# Mutating a minibinder against TagF

The target is the type VI secretion system-associated protein TagF from Rhodobacterales.

Target sequence: MFGFYGKIPAHGDFIRFRADVSFVAKWDQFLQEGLGESREALNSKWGAAYQNAPIWRFVLDPDVCGKRAMTGILMPSQDRVGRRFPLTIFHSLPQATSPSLLDDEPLMTELENTALACLDAQIDKDELARRLDAVPFMQAADTGDANGHSYWLSTFYAGTARRDTRRFDGMPKPAQFVELLTPDRGR

Starting binder sequence: MNVEGKGILQIFILYQRAIKKAKKEGDKEKAKELAEEFLRIYEEQKGEPPYYLKSFLKKLVEE

Folding the sequences together gives this model.
């Protein structure tokens, strides 16, 4: 069953749902440190970079962010007063799972659309939970290798369909987080 | 609509709200025009819109 963590405009505080404490604690640390490092790296350009950052899909091996393998999406978001912090929607996986799950377009598009709907302040955390309960998730995805990697996918287009895939040893390091905000800058 | 100096996240929020308002008022043609307008703005700033944006706006307009 899907859970979530982060901020959406309907609320003035962080929201969380079905969030294993060890996953959320490490995920929050990843976001807080990554956002902090990216602010230092981008300085006055940070706001524009955040506003234009894409949605990322992810697949995490076991022991990368908590004990469980994970899949989900990471979207730039904000709270009721505009304080910027991403929304994450996630689902645990029973074992290491092939990163080909990133290409499950029916599933991933549904998650992306559900997250986008929350940017209108009329969708609160209870409605988000209700919508996520209606998303079918088959746990029979292809097995992967437990290599301690995280796999990331974003689509952004500059006239031609291009896919941006990233693989990290463990979670992206704080200094690497800026790559998720500005994937088109280095290319 | 005034989008000067705003990034894609903020522009999307404004257009999503405007589209919902047009639908609530029964003006489906205006809702469609707003969705198309957002996609043009996206294309001018970032290139071809990703499928998740096209999919979301189509559903939002059509209910």
């Amino acid at each position: 069953m899907f859970g979530f963590y982060g901020k959406i405009p309907a609320h003035g505080d962080f929201i969380r749902f079905r969030a294993d404490v060890s996953f959320v604690a490490k995920w929050d640390q990843f976001l807080q440190e990554g956002l902090g490092e990216s602010r230092e790296a981008l300085n006055s350009k940070w706001g524009a970079a955040y506003q234009n950052a894409p949605i990322w899909r992810f697949v995490l091996d076991p022991d990368v962010c908590g004990k469980r393998a994970m899949t989900g999406i990471l979207m730039p978001s904000q709270d009721r007063v505009g304080r910027r912090f991403p929304l994450t929607i996630f689902h645990s996986l029973p074992q290491a799972t092939s990163p080909s799950l990133l290409d499950d377009e029916p599933l991933m598009t549904e998650l992306e659309n559900t997250a986008l709907a929350c940017l209108d302040a009329q969708i609160d955390k209870d409605e988000l939970a209700r919508r996520l309960d209606a998303v079918p998730f088959m746990q029979a995805a292809d097995t992967g290798d437990a290599n301690g990697h995280s796999y990331w996918l974003s689509t952004f287009y500059a006239g031609t369909a291009r896919r941006d895939t990233r693989r990290f040893d463990g979670m992206p390091k704080p200094a690497q987080f800026v790559e998720l905000l500005t994937p088109d800058r280095g290319r | 609509m005034n989008v000067e100096g705003k990034g894609i996240l903020q522009i999307f929020i404004l257009y999503q709200r405007a589209i919902k308002k047009a639908k609530k008022e029964g003006d489906k043609e205006k809702a469609k025009e707003l969705a198309e307008e957002f996609l043009r703005i996206y294309e001018e700033q970032k290139g071809e819109p990703p499928y998740y944006l096209k999919s979301f706006l189509k559903k939002l307009v059509e209910e």

All structures and effects described here are computational predictions, not measurements.

1. What does R17K do in the binder's first helix? Result: It is predicted to improve binding. Arg17 only grazes target Leu119, Asp120 and Ala121, and lysine keeps the positive charge while brushing Asp120 alone. Elsewhere, binder Tyr52 loses contact with target Leu116. These contacts do not explain the gain. R17K enters the working design.

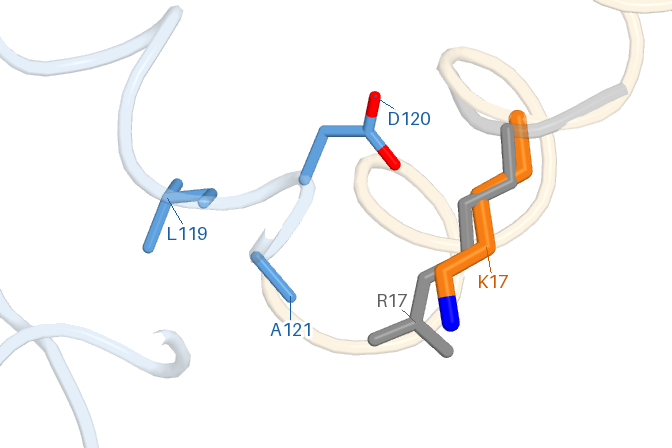
R17K beside target Leu119, Asp120 and Ala121, with the old side chain gray, the new one orange and target residues blue. Here and below, any dashes link polar atoms that lie close in one sampled model; a bond that most other predictions lack is treated as absent in the text.

2. What about K20A, one turn along that helix? Result: Predicted affinity increases. Alanine gives up the salt bridge from Lys20 to target Asp120, but binder Gln16 gains a hydrogen bond to the Asp120 backbone, while binder Leu9 and Ile13 reach target Ser77 and Gln78, respectively. Removing the long side chain may let the helix settle more snugly. K20A is carried forward.

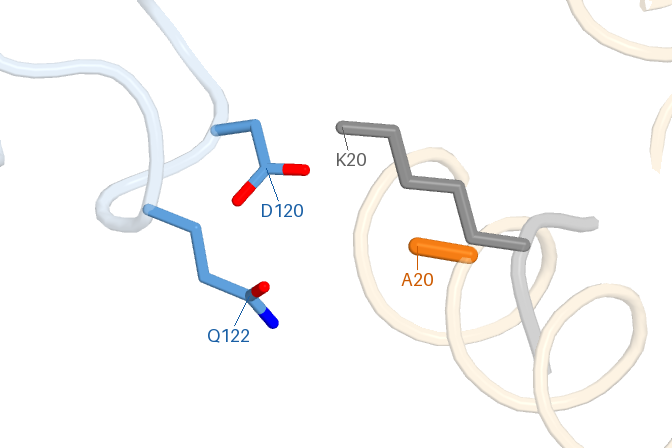
K20A with target Asp120 and Gln122.

3. How does a negative charge fare in the first helix, with Q10E? Result: Computed binding is about the same. Glutamate loses the packing of Gln10 against target Gln51 but keeps the backbone hydrogen bond to it, which needs no particular side chain. The working design retains Gln10.

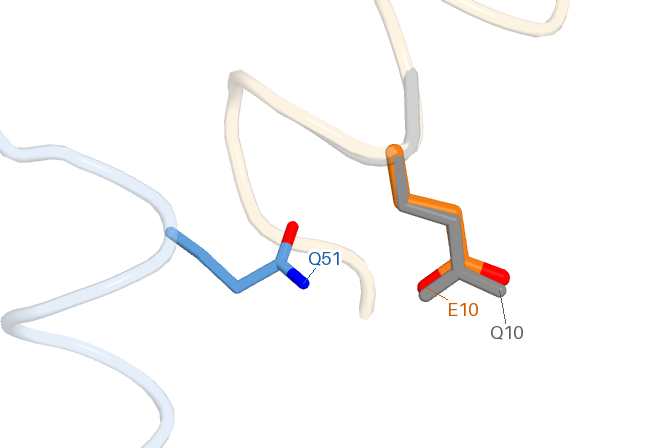
Q10E with target Gln51.

4. Does moving a side-chain branch matter in I8L, early in the first helix? Result: Predicted affinity hardly changes. Both isomers rest against target Asn52 and bond to it through their backbone. A new backbone hydrogen bond from binder Gly7 to target Gln51 brings no evident benefit, and Ile8 stays.

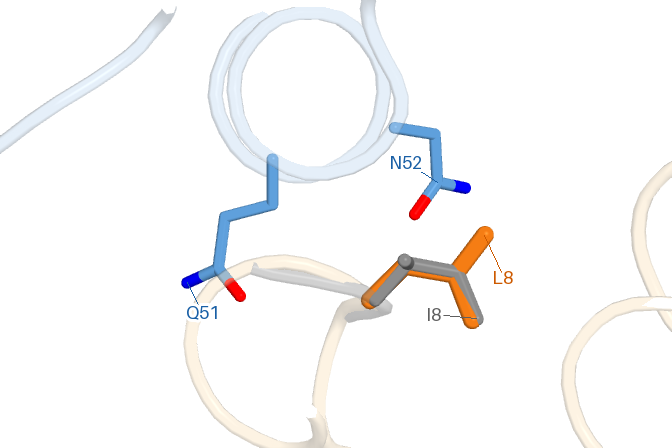
I8L with target Gln51 and Asn52.

5. What happens when Y51E swaps a ring for an acid in the third helix? Result: It is predicted to destabilize the complex greatly. In the working design, Tyr51 lies against target Tyr157. Glutamate finds no lasting partner and the binder docks differently, suggesting that the tyrosine helps set its orientation. Tyr51 is kept.

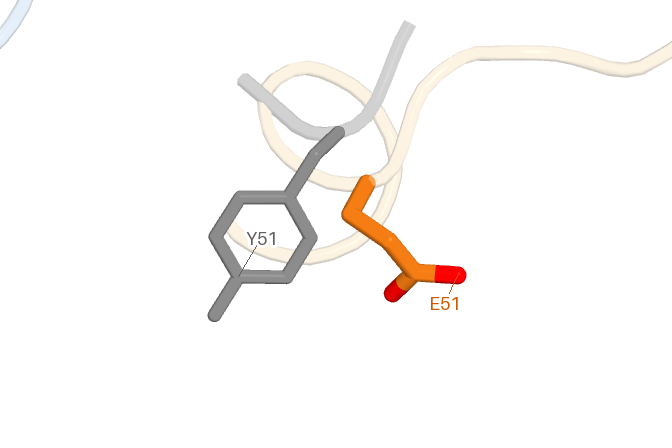
Y51E, with the earlier binder overlaid on the candidate's pose.

6. Back in the first helix, what does the small, polar side chain of I8S do? Result: Computed binding goes down sharply. Serine keeps the backbone bond to target Asn52 and replaces isoleucine's packing with another hydrogen bond. Although binder Pro50 gains contact with target Phe156, binder Leu9 loses target Tyr50 and Pro76, and binder Glu48 loses its packing against target Tyr157. Nonpolar bulk here probably helps seat the neighboring leucine, and Ile8 remains.

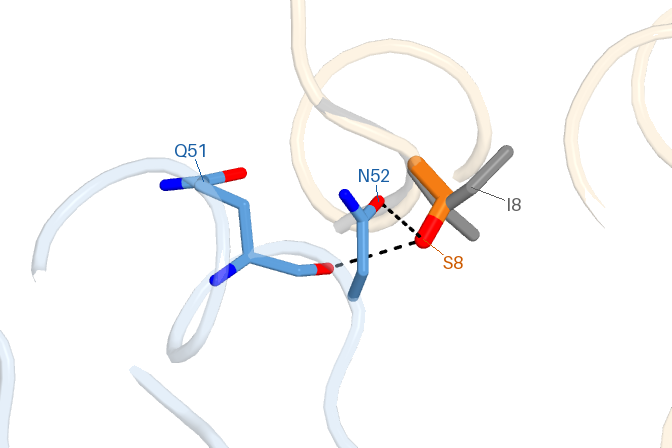
I8S with target Gln51 and Asn52.

7. What follows from P50G, in the loop before the third helix? Result: It is expected to reduce affinity severely. Pro50 only skims target Thr155, Phe156 and Tyr157, yet with glycine the binder cannot be placed reliably. Proline restricts the backbone whereas glycine frees it, so loop shape may be what matters. The candidate is dropped.

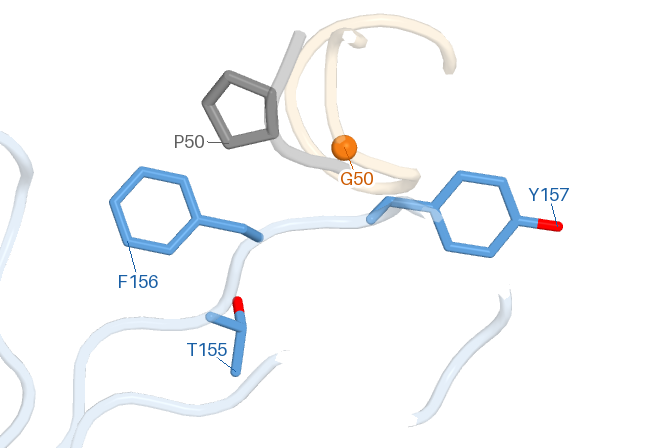
P50G overlaid on the earlier pose, with target Thr155, Phe156 and Tyr157.

8. What does removing a hydroxyl from the third helix do, in Y51F? Result: Predicted affinity decreases. Phenylalanine does not sustain the contact with target Tyr157, and binder Gln16 loses its bond to the backbone of target Asp120. Since glutamate costs more here, both ring and hydroxyl seem to contribute. Tyr51 stays.

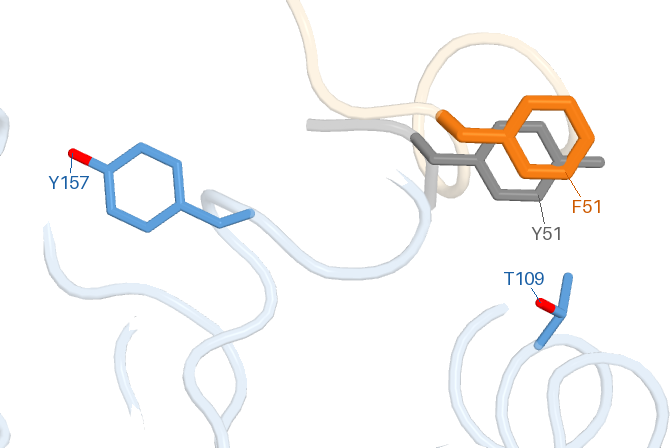
Y51F with target Thr109 and Tyr157.

9. And the same mutation next door, Y52F? Result: It is predicted to impair binding greatly. Tyr52 hydrogen-bonds to the backbone of target Ile55 and nestles against Ile55, Glu112 and Leu116. Phenylalanine cannot make that bond, and no dependable binding arrangement emerges. The hydroxyl likely anchors the ring, and the working design keeps it.

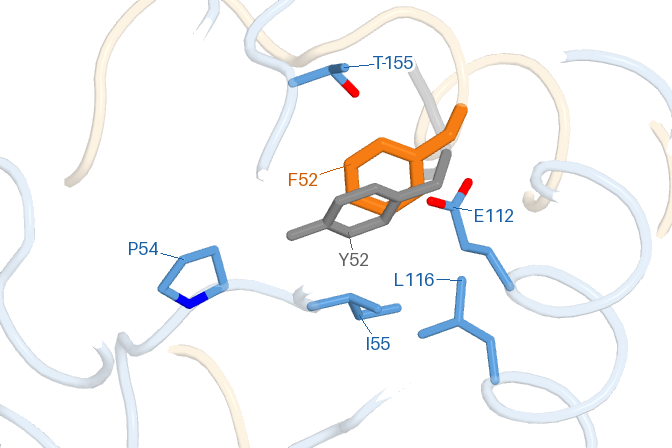
Y52F overlaid on the earlier pose, with target Ile55, Glu112 and Leu116.

10. How does a long, nonpolar side chain suit the loop, with P50M? Result: Computed binding falls steeply. Proline's light contact with target Thr155, Phe156 and Tyr157 gives way to an uncertain placement of the binder. With glycine and methionine faring alike, proline's backbone constraint looks more important than size. Pro50 is retained.

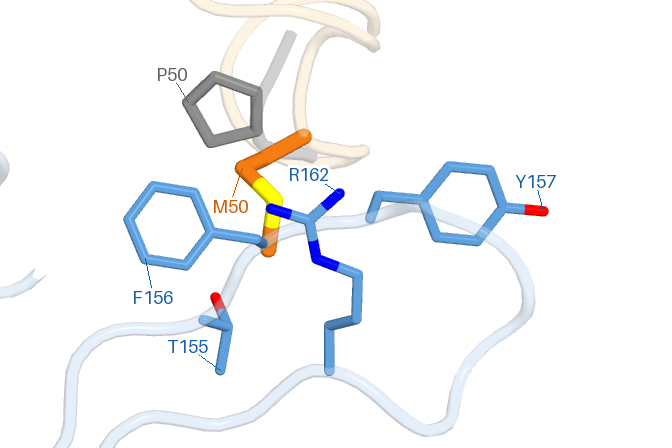
P50M overlaid on the earlier pose, with target Thr155, Phe156, Tyr157 and Arg162.

11. What if L9K puts a positive charge early in the first helix? Result: A large drop in affinity is predicted. Leu9 fits among target Tyr50, Gln51, Pro76, Ser77 and Leu119, and its backbone bonds to that of Gln51. The lysine candidate has no well-defined docking position, plausibly because burying a charge in this partly nonpolar niche is costly. Leu9 stays.

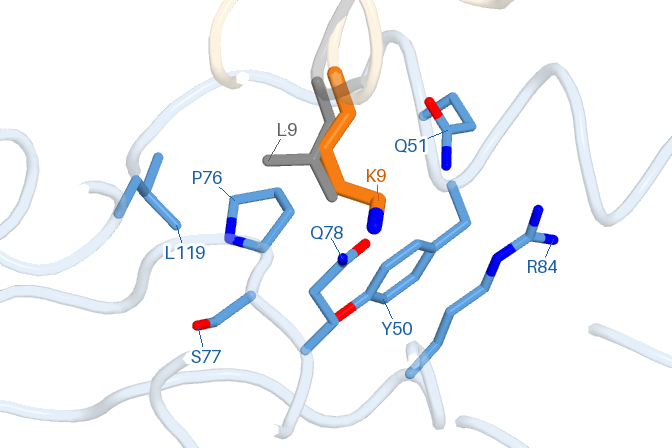
L9K overlaid on the earlier pose, with target Tyr50, Gln51, Pro76, Ser77 and Leu119.

12. What comes of trading one hydrophobic residue for another in the third helix, F56L? Result: The mutation is predicted to destabilize the complex strongly. Phe56 covers Asn113, Leu116 and Ala117 on a target helix, and with leucine the binder's position becomes unreliable. A smaller, branched side chain probably cannot span the same surface as the flat ring. Phe56 is kept.

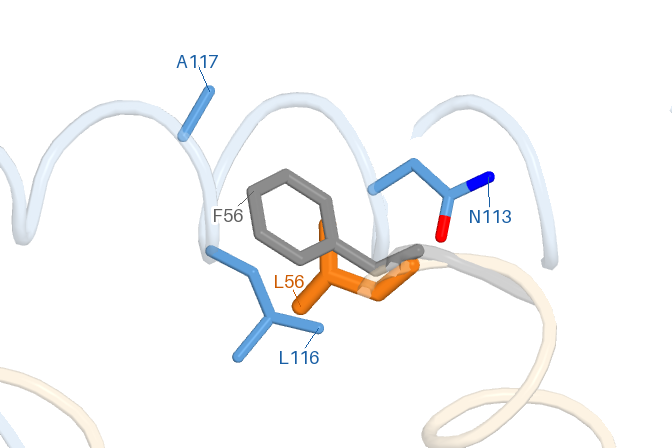
F56L overlaid on the earlier pose, with target Asn113, Leu116 and Ala117.

13. What does K46L do by removing a charge from the second helix? Result: It is expected to enhance affinity. In the working design Lys46 leans on target Asn52. Leucine keeps that contact and adds target Arg185, perhaps approaching more easily without a like charge. The gain comes despite binder Leu9 losing target Tyr50 and binder Tyr52 losing target Leu116, a contact that comes and goes between candidates. K46L joins the working design.

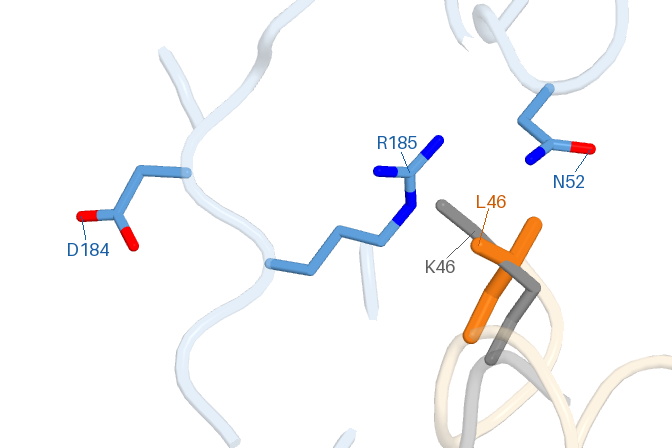
K46L with target Asn52, Asp184 and Arg185.

14. How does an added hydroxyl affect the first helix, in F12Y? Result: Computed binding goes down. Either ring lies against target Leu116 and Leu119, so the contacts alone give no explanation. A polar group may be unwelcome beside these leucines. Phe12 remains.

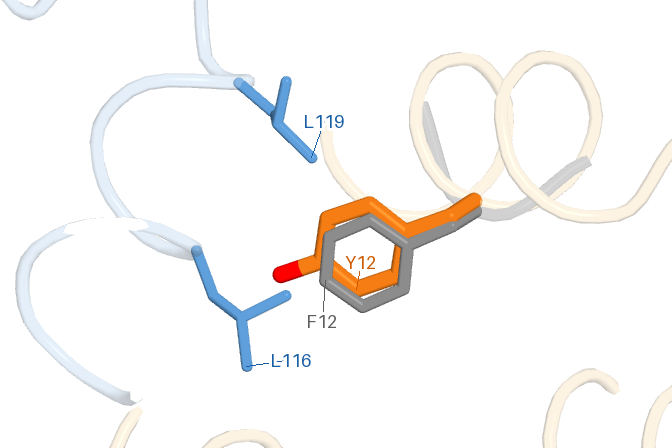
F12Y with target Leu116 and Leu119.

15. What about trimming a carbon in that helix, with I8V? Result: Predicted affinity is essentially unchanged. Valine preserves the packing and backbone bond with target Asn52. Binder Leu9 regains target Tyr50, while binder Gln10 loses its backbone bond to target Gln51. Taken with leucine and serine, this suggests that nonpolar character counts for more than exact shape. Ile8 stays.

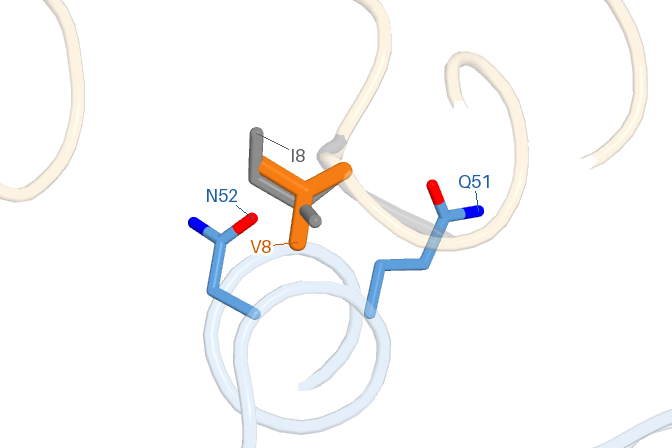
I8V with target Gln51 and Asn52.

16. What happens when Y52N puts a short amide in the third helix? Result: It is predicted to impair binding. Asparagine hydrogen-bonds to target Glu112 but loses the ring's packing and the bond to target Ile55. Binder Gln16, Glu48 and Leu53 also lose interactions with target Asp120, Tyr157 and Leu116, respectively, though binder Leu9 and Pro50 gain target Tyr50 and Phe156. The penalty is milder than for Y52F, so a polar link may partly compensate, although the working design has since changed. Tyr52 is retained.

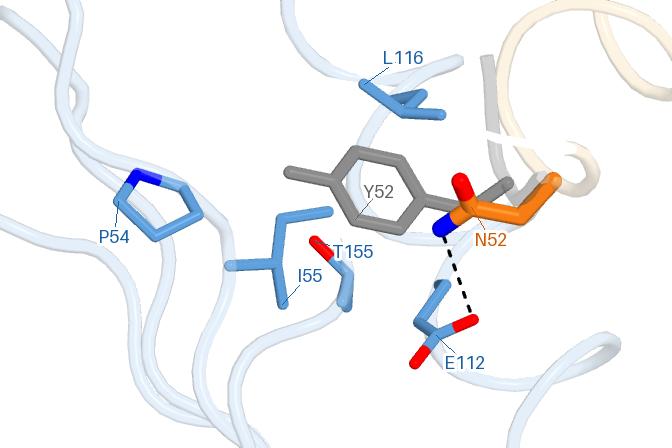
Y52N with target Ile55, Glu112 and Leu116.

17. Does reversing a loop charge with E48R make a difference? Result: Computed binding holds roughly level. Like Glu48, arginine hydrogen-bonds to the backbone of target Ala158, while its packing shifts from target Tyr157 to Ala158. The sign of the charge appears unimportant here, and the mutation is not adopted.

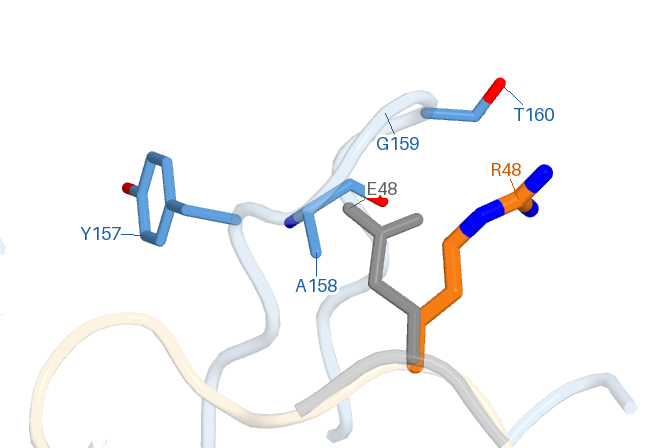
E48R with target Tyr157, Ala158, Gly159 and Thr160.

The best design overall is R17K+K20A+K46L, whose predicted binding is far better than that of the starting binder.

Final sequence: MNVEGKGILQIFILYQKAIAKAKKEGDKEKAKELAEEFLRIYEEQLGEPPYYLKSFLKKLVEE

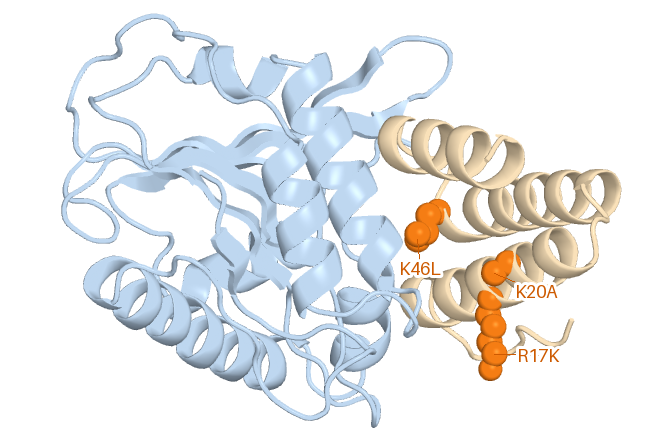
The final complex, with the target pale blue, the binder pale orange and the side chains of R17K+K20A+K46L as orange spheres.

What, then, does TagF want from a binder? In the first helix, the predictions favor a nonpolar residue at position 8 against target Asn52, Leu9 in the niche by target Pro76 and Leu119, and Phe12 over target Leu116 and Leu119. Further along, they favor a rigid Pro50, Tyr51 against target Tyr157, Tyr52 bonded to the backbone of target Ile55, and the broad ring of Phe56 across target Asn113, Leu116 and Ala117.

Around this core, they prefer binder Lys17, a small Ala20 and a nonpolar Leu46, and tolerate the charge changes tried at positions 10 and 48. They disfavor a charge at position 9, added polarity at 8 or 12, replacing the loop proline, shrinking the third helix's interface aromatics, and stripping the hydroxyl from Tyr51 or Tyr52.